# Editing an antibody Fv against a bacterial ArsR-type helix-turn-helix domain

The antibody covered a largely acidic surface on a bacterial HTH ArsR-type domain-containing protein. The patch took in helical residues, a connecting loop and the neighbouring strands, with a few hydrophobic side chains among the carboxylates. All structures and outcomes here were computed rather than measured, so read each effect on binding as a prediction.

Target sequence: MTDEIKRGNAEGQFEKEQHLDEETLFVVSQTFKALSDPTRIRILNLLCTDEHSVNDIAEILDLSQSTVSHQLRFLKNLRLVKFRREGTTLYYSKDDDHIMNLLKQAIEHATHN

Starting Fv: VH: EVQLVESGGGLVKPGGSLKLSCAASGFTSDYYLISWVRQTPEKRLEWVATILSDTGKTYYPDSVKGRFTISRDNAKNSLYLQMSSLRSEDTAMYYCARADYGSRHSSIFEYWGQGTSVTVSS VL: EIVLTQSPALMAASPGEKVTITCSVSLSVDSSYLFWYQQKSETSPKPWIYGASNLASGVPVRFSGSGSGTSYSLTISSMEAEDAATYYCQQRNNARFTFGGGTKLEIK

The two are predicted to dock like this:
């Protein structure tokens, strides 16, 4: 009784409010590494408002298509972005609103007076 | 509804200068580019300048680099093409054209003006 | 510079005939940035096909586009009189653009 109340969930899956297992720590760490790179920040910020192709992103941000493709693959593996196919074109968009909200807060903090 | 209206075309002697204007209205996107595209008397379409909406970065083909300058006046919703050192091969109908980024806009030149005619002749 | 070569430069087709226009590109390009425009006399070009194969708004379903890399085509499954026009392919790479020389399509 007392231990169950203190822990919330004996199995630990959805009740991890006070405990971070190794998998969660790794994912959180990799997420912050993704957010620490200026190029990835610019890509994620752009994808907050609309879907864009690799070529769109490269043009808007003045980056090579190969750089953008590499970064998008990395972000996709972290589930920060997703894509869909329309004809022969892949359109990338945000996958996770929580991380995008975190990014928005960090940007607001950096520009706050 | 996006509308583009070019003006400022005319007859000019070789070596002369001309400034074209493109009045733009009906914006629907935060990310786009606007380009000047010309059509020669032989009906060839040639790109001559681009400006990006967000960064303001400009691009030119080698054929006009150093002679043409695209610029933007956001307060007037207008674009300009300053042309100098004009040559007979610059004779064309000059269009401004807009492409919006994003999946909802296809990234094609969706919007074109009716064009303004430039003739470079002695 | 990326050069687009259209073939043929001029052709005519009878009503109902299948029409194919080709666009050969000197270097492999991203098909998502390969476009087609239709232009009729005395008017500006109109968007026709985007991303090599997607029809722009209002384009009849008898039109199709295909291709990848260095070879692209525009096809009309059954020619109609209103399809008589000049067609241009265009590529876009890093905010730089080149157009094909055009294909003038006439009705017989």
């Amino acid at each position: 009784m007392t231990d169950e109340i203190k822990r919330g969930n004996a199995e630990g899956q959805f009740e991890k409010e006070q405990h971070l297992d190794e998998e969660t720590l790794f994912v959180v760490s990799q997420t912050f590494k993704a957010l620490s790179d200026p190029t990835r920040i610019r890509i994620l910020n752009l994808l907050c408002t609309d879907e864009h192709s690799v070529n769109d992103i490269a043009e808007i941000l003045d980056l090579s298509q190969s750089t953008v493709s590499h970064q998008l693959r990395f972000l996709k593996n972290l589930r920060l972005v997703k894509f869909r196919r329309e004809g022969t074109t892949l359109y990338y968009s945000k996958d996770d609103d929580h991380i995008m909200n975190l990014l928005k807060q960090a940007i607001e903090h950096a520009t706050h007076n | 509804e996006v509308q583009l209206v070019e003006s400022g075309g005319g007859l000019v002697k070789p070596g002369g200068s001309l400034k074209l204007s493109c009045a733009a209205s009906g914006f629907t996107s935060d990310y786009y580019l606007i380009s000047w595209v010309r059509q020669t008397p032989e009906k060839r379409l040639e790109w001559v300048a681009t400006i990006l909406s967000d960064t303001g970065k400009t691009y030119y083909p080698d054929s006009v680099k150093g002679r043409f300058t695209i610029s933007r006046d956001n307060a007037k919703n207008s674009l300009y093409l300053q042309m100098s050192s004009l040559r007979s091969e610059d004779t064309a109908m000059y269009y401004c054209a807009r492409a919006d980024y994003g999946s909802r806009h296809s990234s094609i030149f969706e919007y074109w003006g009716q064009g303004t005619s430039v003739t470079v002749s002695s | 510079e990326i050069v687009l070569t259209q073939s043929p430069a001029l052709m005519a087709a009878s009503p109902g005939e299948k029409v194919t226009i080709t666009c050969s590109v000197s270097l492999s390009v991203d098909s998502s940035y390969l476009f087609w425009y239709q232009q009729k006399s005395e008017t500006s070009p109109k968007p026709w096909i985007y991303g090599a194969s997607n029809l722009a708004s209002g384009v009849p379903v008898r039109f199709s586009g295909s291709g990848s890399g260095t070879s692209y085509s525009l096809t009309i499954s059954s020619m109609e009189a209103e399809d008589a026009a000049t067609y241009y392919c265009q590529q876009r790479n890093n905010a730089r653009f080149t157009f094909g020389g055009g294909t003038k399509l006439e009705i017989k």

Numbering is sequential along each chain. Each mutant was built on the template, meaning the best design at that point, and compared with it.

## The acidic helix around target Asp56 and Glu59

The first mutant combined heavy-chain Gly102Pro with light-chain Tyr33Asp. Gly102, in CDR-H3, had hydrogen bonded to target Asp56 through its backbone. Tyr33, in CDR-L1, had lain against target Asn55 and Glu59 and hydrogen bonded to Asp56. Our calculations indicated that the pair strongly disfavored complex formation, and no reliable bound structure emerged. Proline has no backbone NH to donate, and the new aspartate would have faced like charges, so either edit could have been responsible.

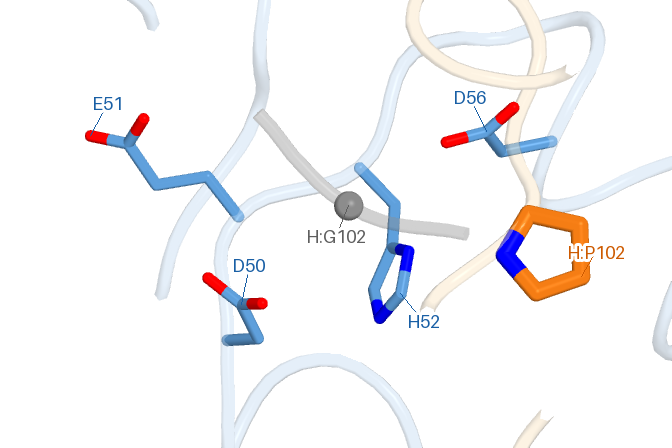
Heavy-chain Gly102Pro overlaid on the template's pose near target Asp50, Glu51, His52 and Asp56, with the old residue in gray, the new one in orange and the target in blue. These views use one predicted model apiece and draw its polar contacts as dashes; the discussion ignores those that don't recur across predictions.

Next came heavy-chain Leu33Pro with light-chain Asn94Phe. Leu33 had only grazed target Glu59, while Asn94 had brushed Glu59, Leu63 and Gln65. Carrying these edits, the binder was predicted to be weaker than the template. Its placement was uncertain, and such faint original contacts explained little, though proline may have distorted CDR-H1.

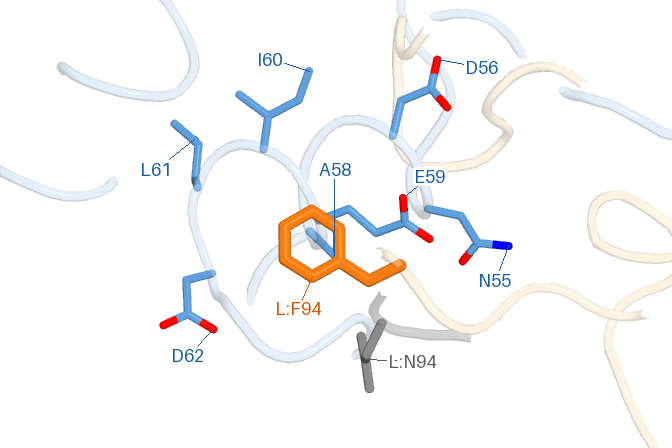
Light-chain Asn94Phe overlaid on the template's pose, with the target stretch from Asn55 to Asp62 nearby.

Light-chain Tyr33Phe was then paired with light-chain Asn94Leu, changing the tyrosine bonded to target Asp56 and the lightly contacting asparagine. Per the model, binding moved sharply downward, leaving no dependable pose. Phenylalanine kept the ring but dropped the hydroxyl, which suggested that this acidic spot wanted a polar partner. A contribution from Asn94Leu could not be excluded.

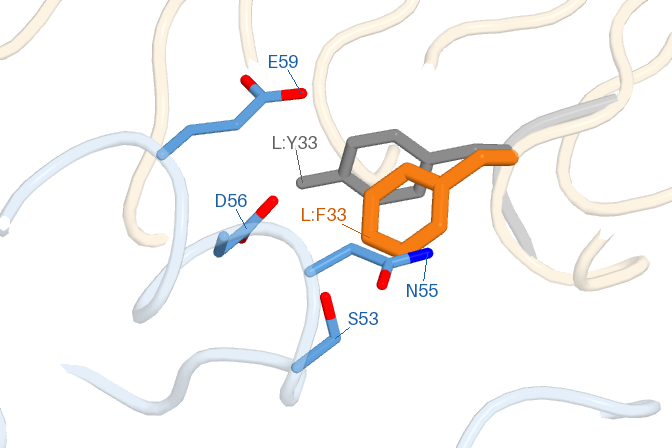
Light-chain Tyr33Phe overlaid on the template's pose beside target Ser53, Asn55, Asp56 and Glu59.

Another mutant joined heavy-chain Leu52Lys to light-chain Arg92Met. Leu52, in CDR-H2, had scarcely reached target Glu59, whereas Arg92, in CDR-L3, had packed against it and formed a salt bridge. The calculations indicated that these edits heavily disfavored the complex, which could not be modelled with confidence. Methionine could not replace the salt bridge, and a lysine elsewhere apparently did not compensate.

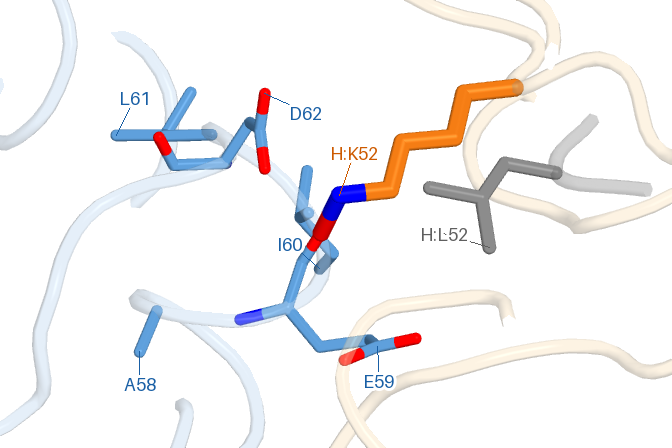
Heavy-chain Leu52Lys near target Ala58, Glu59, Ile60, Leu61 and Asp62.

Heavy-chain Tyr101Val and Gly102Arg changed adjacent CDR-H3 residues. Tyr101 had rested on target Asp56, Glu59 and Ile60 and hydrogen bonded to Glu59, while Gly102 had supplied its backbone bond to Asp56. With both edits, the binder was expected to be far weaker than the template, and it found no convincing pose. Valine lacked tyrosine's reach and hydroxyl, and arginine, despite its suitable charge, may not have fitted where glycine sat.

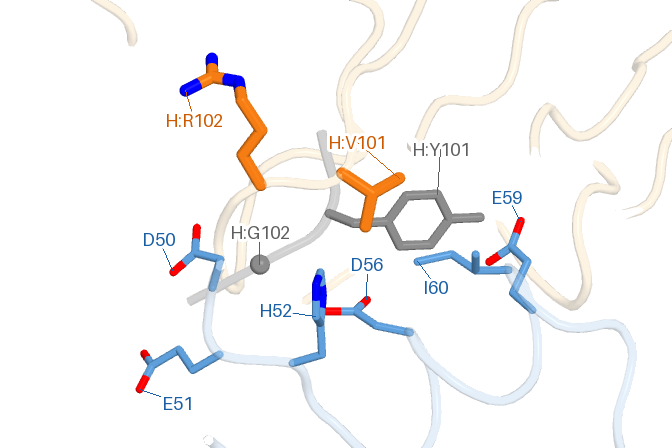
Heavy-chain Tyr101Val and Gly102Arg among target Asp50, Glu51, His52, Asp56, Glu59 and Ile60.

## Target Ile60 and its neighbours

Heavy-chain Asp54Tyr was tested with light-chain Ser31Thr. Asp54, in CDR-H2, had made no consistent target contact, and Ser31 had just skimmed target Thr88. Modelled binding moved sharply upward, and this mutant became the template. Tyr54 packed against target Ile60 and Leu61, and Thr31 hydrogen bonded to Thr88. The ring plausibly helped by covering hydrophobic surface while removing a negative charge near an acidic target, but the two edits were not tested separately.

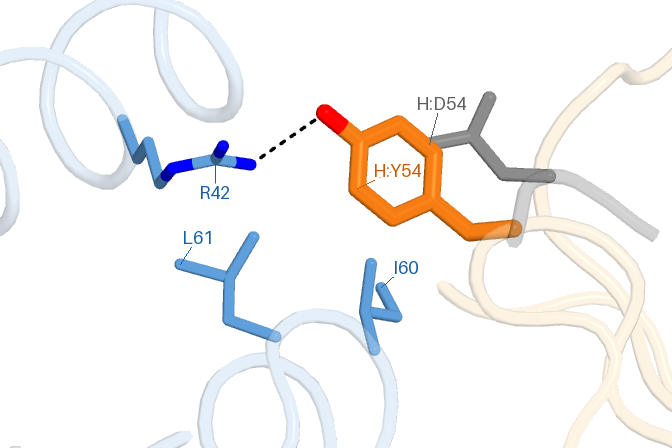
Heavy-chain Asp54Tyr beside target Arg42, Ile60 and Leu61.

Heavy-chain Tyr101Thr and Gly102Lys followed. Tyr101 still lay across target Asp56, Glu59 and Ile60, and the Gly102 backbone now bonded to both His52 and Asp56. Our calculations indicated that the edits greatly disfavored complex formation, with no trustworthy pose. Threonine offered a hydroxyl, but probably on too short a side chain, and lysine again put bulk in glycine's place.

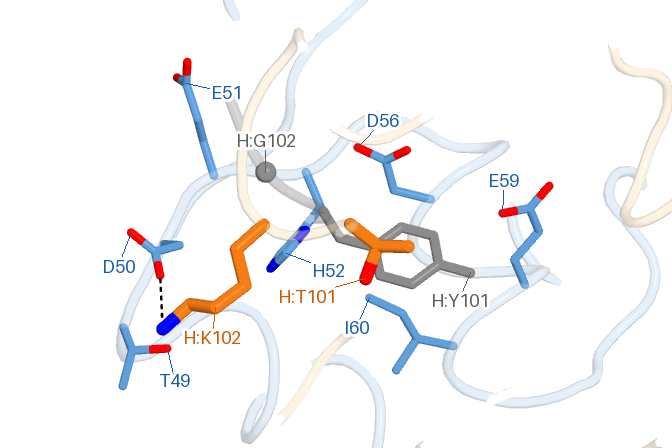
Heavy-chain Tyr101Thr and Gly102Lys with target Thr49 through His52, Asp56, Glu59 and Ile60.

## The target's strands and the light-chain contacts

The next mutant carried heavy-chain Leu52Ile and Ser106Arg. Leu52 had been marginally in touch with target Glu59, and Ser106, in CDR-H3, with Tyr91. Carrying these, the binder was predicted to be stronger than the template, which it replaced.

Ile52 only grazed target Glu59 and Ile60, but Arg106 formed a salt bridge with Glu86. That made the arginine the likelier contributor, although it also sat near the like charge of target Arg84. The light chain shifted as well: Ser32 traded its hydrogen bond to target Asn55 for one to Thr89, and Tyr33 gained a bond to Ser53 while losing its packing on Glu59.

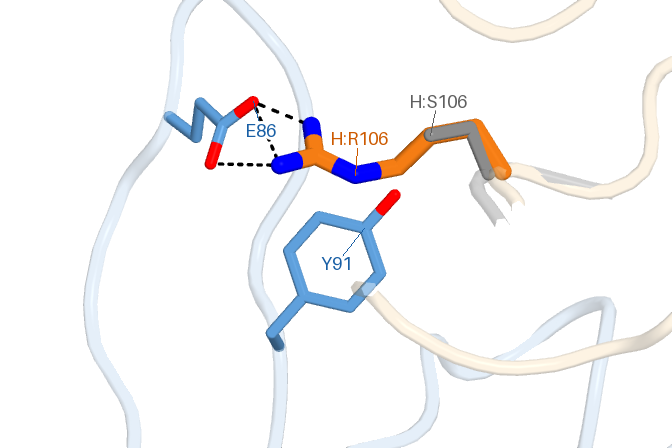
Heavy-chain Ser106Arg beside target Glu86 and Tyr91.

Light-chain Tyr33Arg then came with light-chain Ala95Leu. By this point Tyr33 was bonded to target Ser53 and packed on Asn55, while Ala95 lay against Glu59 and bonded to it through the backbone. Per the model, binding moved upward, and both edits entered the template.

Arg33 kept the Asn55 packing and formed salt bridges with target Asp56 and Glu59. Leu95 still packed on Glu59, without the backbone bond. Hydrogen bonds from heavy-chain Ser107 to target Asp56 and from light-chain Ser32 to Thr89 disappeared. Charge pairing probably outweighed these losses, a reading consistent with the earlier aspartate and phenylalanine mutants at light-chain 33, though Leu95 may have shared the credit.

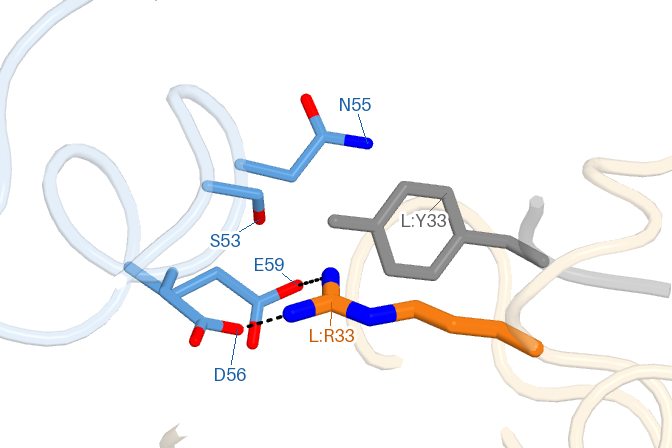
Light-chain Tyr33Arg with target Ser53, Asn55, Asp56 and Glu59.

## CDR-H3 along the target's Asp50 loop

Heavy-chain Tyr101Val was tried again, now with heavy-chain Arg104Ile. Tyr101 had kept its contacts with target Asp56, Glu59 and Ile60. Arg104 had packed on Asp50, formed a salt bridge with it and hydrogen bonded to the Thr49 backbone. The calculations indicated that this combination strongly disfavored the complex, and its pose was unresolved. Neither branched hydrophobic side chain could reproduce the polar bonds, which probably accounted for the drop.

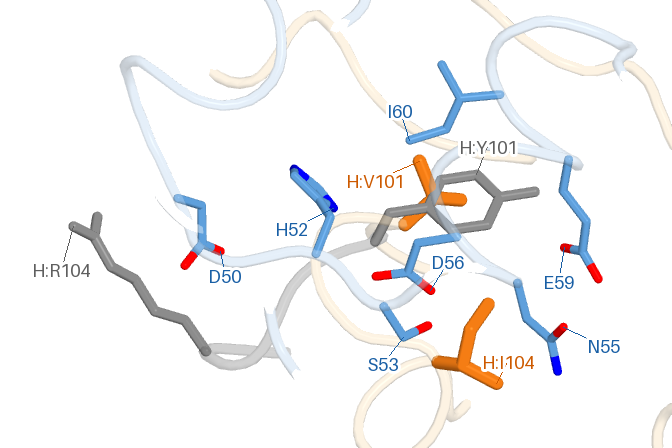
Heavy-chain Tyr101Val and Arg104Ile overlaid on the template's pose near target Asp50, His52, Asp56, Glu59 and Ile60.

Heavy-chain Tyr54Leu and Arg106Gln revisited two previously edited positions. Tyr54 had covered target Ile60 and Leu61, while Arg106 had paired with Glu86 and leaned on Tyr91, close to Arg84. With these edits, the binder was expected to be weaker than the template.

Leu54 reached only Ile60, and Gln106 made a hydrogen bond to Glu86 in place of the salt bridge. Heavy-chain Ser103 also lost a hydrogen bond to target Asp50, and Arg104 lost its packing there. Each replacement seemed to do only part of its predecessor's job, and relieving any repulsion from Arg84 was apparently not enough.

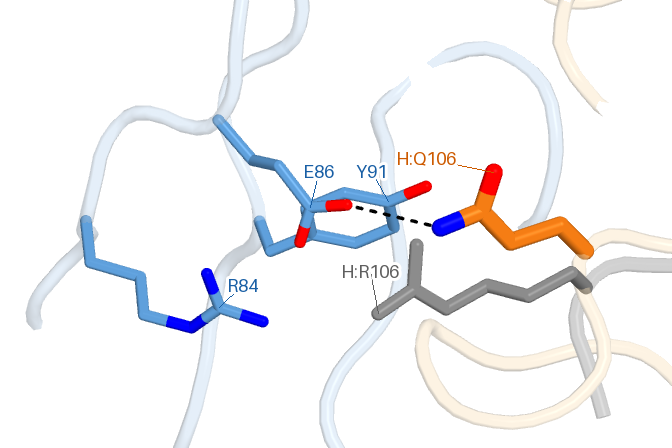
Heavy-chain Arg106Gln beside target Arg84, Glu86 and Tyr91.

Heavy-chain Arg104Val was combined with light-chain Asp30Pro. Arg104 had engaged target Thr49 and Asp50, whereas Asp30 by now hardly touched Asn55. Predicted binding moved steeply downward, with no credible bound arrangement. Losing the Asp50 salt bridge was a plausible cause, as with isoleucine, but proline could also have reshaped CDR-L1.

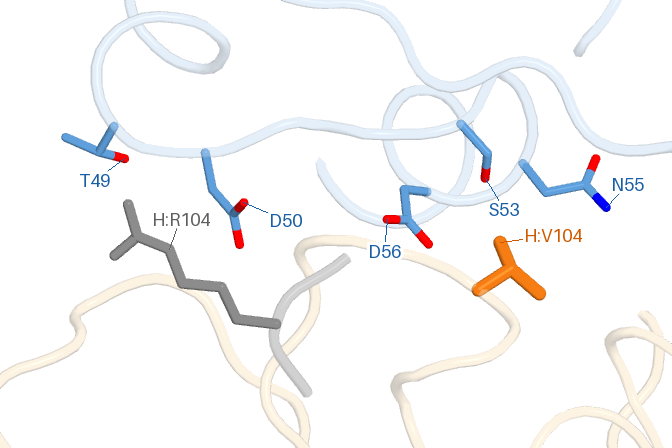
Heavy-chain Arg104Val overlaid on the template's pose near target Thr49, Asp50, Ser53, Asn55 and Asp56.

Heavy-chain Gly102Arg was next paired with heavy-chain Ser103Tyr. The Gly102 backbone had bonded to target His52 and Asp56. Ser103 had hydrogen bonded to Asp50 and Glu51, paired backbone to backbone with Glu51, and packed on Glu51 and Tyr91. Our calculations indicated that the edits severely disfavored complex formation, and no firm pose was found. Two large side chains probably kept the loop from approaching closely enough for its backbone bonds.

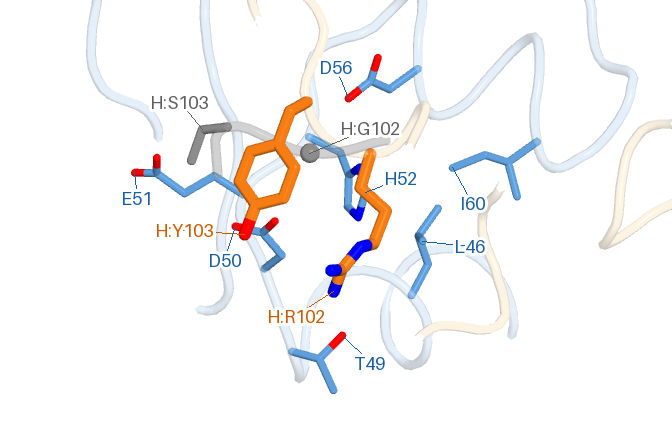
Heavy-chain Gly102Arg and Ser103Tyr overlaid on the template's pose near target Leu46, Thr49 through His52, Asp56 and Ile60.

Heavy-chain Ile34Met came with heavy-chain Gly102Ser. Ile34, in CDR-H1, had no persistent target contact, while Gly102 held its backbone bonds to target His52 and Asp56. Carrying this pair, the binder was predicted to be weaker than the template.

Met34 made no steady contact either. Ser102 lost glycine's bonds and merely brushed target Asp50, and neighbouring Ser103 lost its hydrogen bonds to Glu51 and its packing on Tyr91. Even a small side chain at 102 therefore seemed to displace the loop, although an indirect effect of Met34 remained possible.

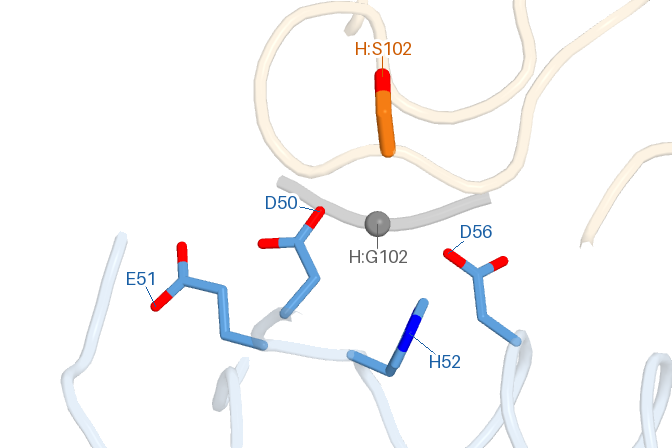
Heavy-chain Gly102Ser with target Asp50, Glu51, His52 and Asp56.

## The interface as a whole

The best design carried heavy-chain Leu52Ile, Asp54Tyr and Ser106Arg with light-chain Ser31Thr, Tyr33Arg and Ala95Leu. It was predicted to bind far better than the starting Fv, and its interface was modelled with confidence.

Final Fv: VH: EVQLVESGGGLVKPGGSLKLSCAASGFTSDYYLISWVRQTPEKRLEWVATIISYTGKTYYPDSVKGRFTISRDNAKNSLYLQMSSLRSEDTAMYYCARADYGSRHRSIFEYWGQGTSVTVSS VL: EIVLTQSPALMAASPGEKVTITCSVSLSVDTSRLFWYQQKSETSPKPWIYGASNLASGVPVRFSGSGSGTSYSLTISSMEAEDAATYYCQQRNNLRFTFGGGTKLEIK

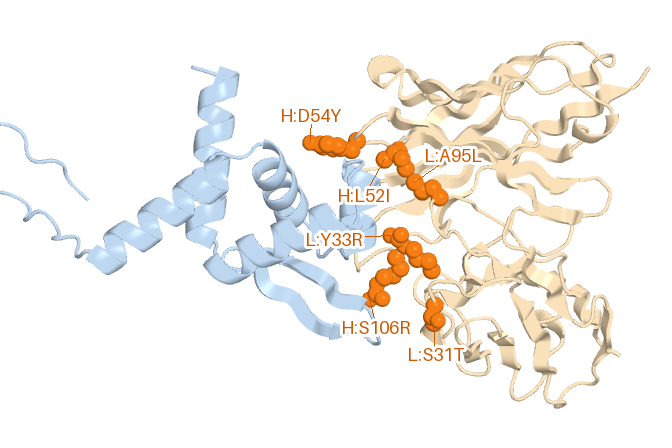
The final complex, with the target in pale blue, the binder in pale orange and the side chains that differ from the start as orange spheres.

The predictions favored positive side chains placed against the target's carboxylates. Light-chain Arg33 met Asp56 and Glu59, light-chain Arg92 met Glu59, and heavy-chain Arg104, Arg106 and Lys57 met Asp50, Glu86 and Asp62, respectively. They also favored large aromatics on the hydrophobic patch: heavy-chain Tyr54 over target Ile60 and Leu61, and Tyr101 over Ile60 with a hydrogen bond to Glu59. Heavy-chain Tyr31, never edited, covered Leu46 and Ile60. Between these regions, the models preferred glycine at heavy-chain 102 and a small polar serine at 103, keeping the CDR-H3 backbone against target Glu51, His52 and Asp56.

Since edits always came in pairs, these preferences remained inferences. The predictions argued against shortening heavy-chain Tyr101, replacing the salt-bridging arginines with neutral residues, putting an acid or a nonpolar ring at light-chain 33, and adding any of the tested side chains, even positive ones, at heavy-chain 102.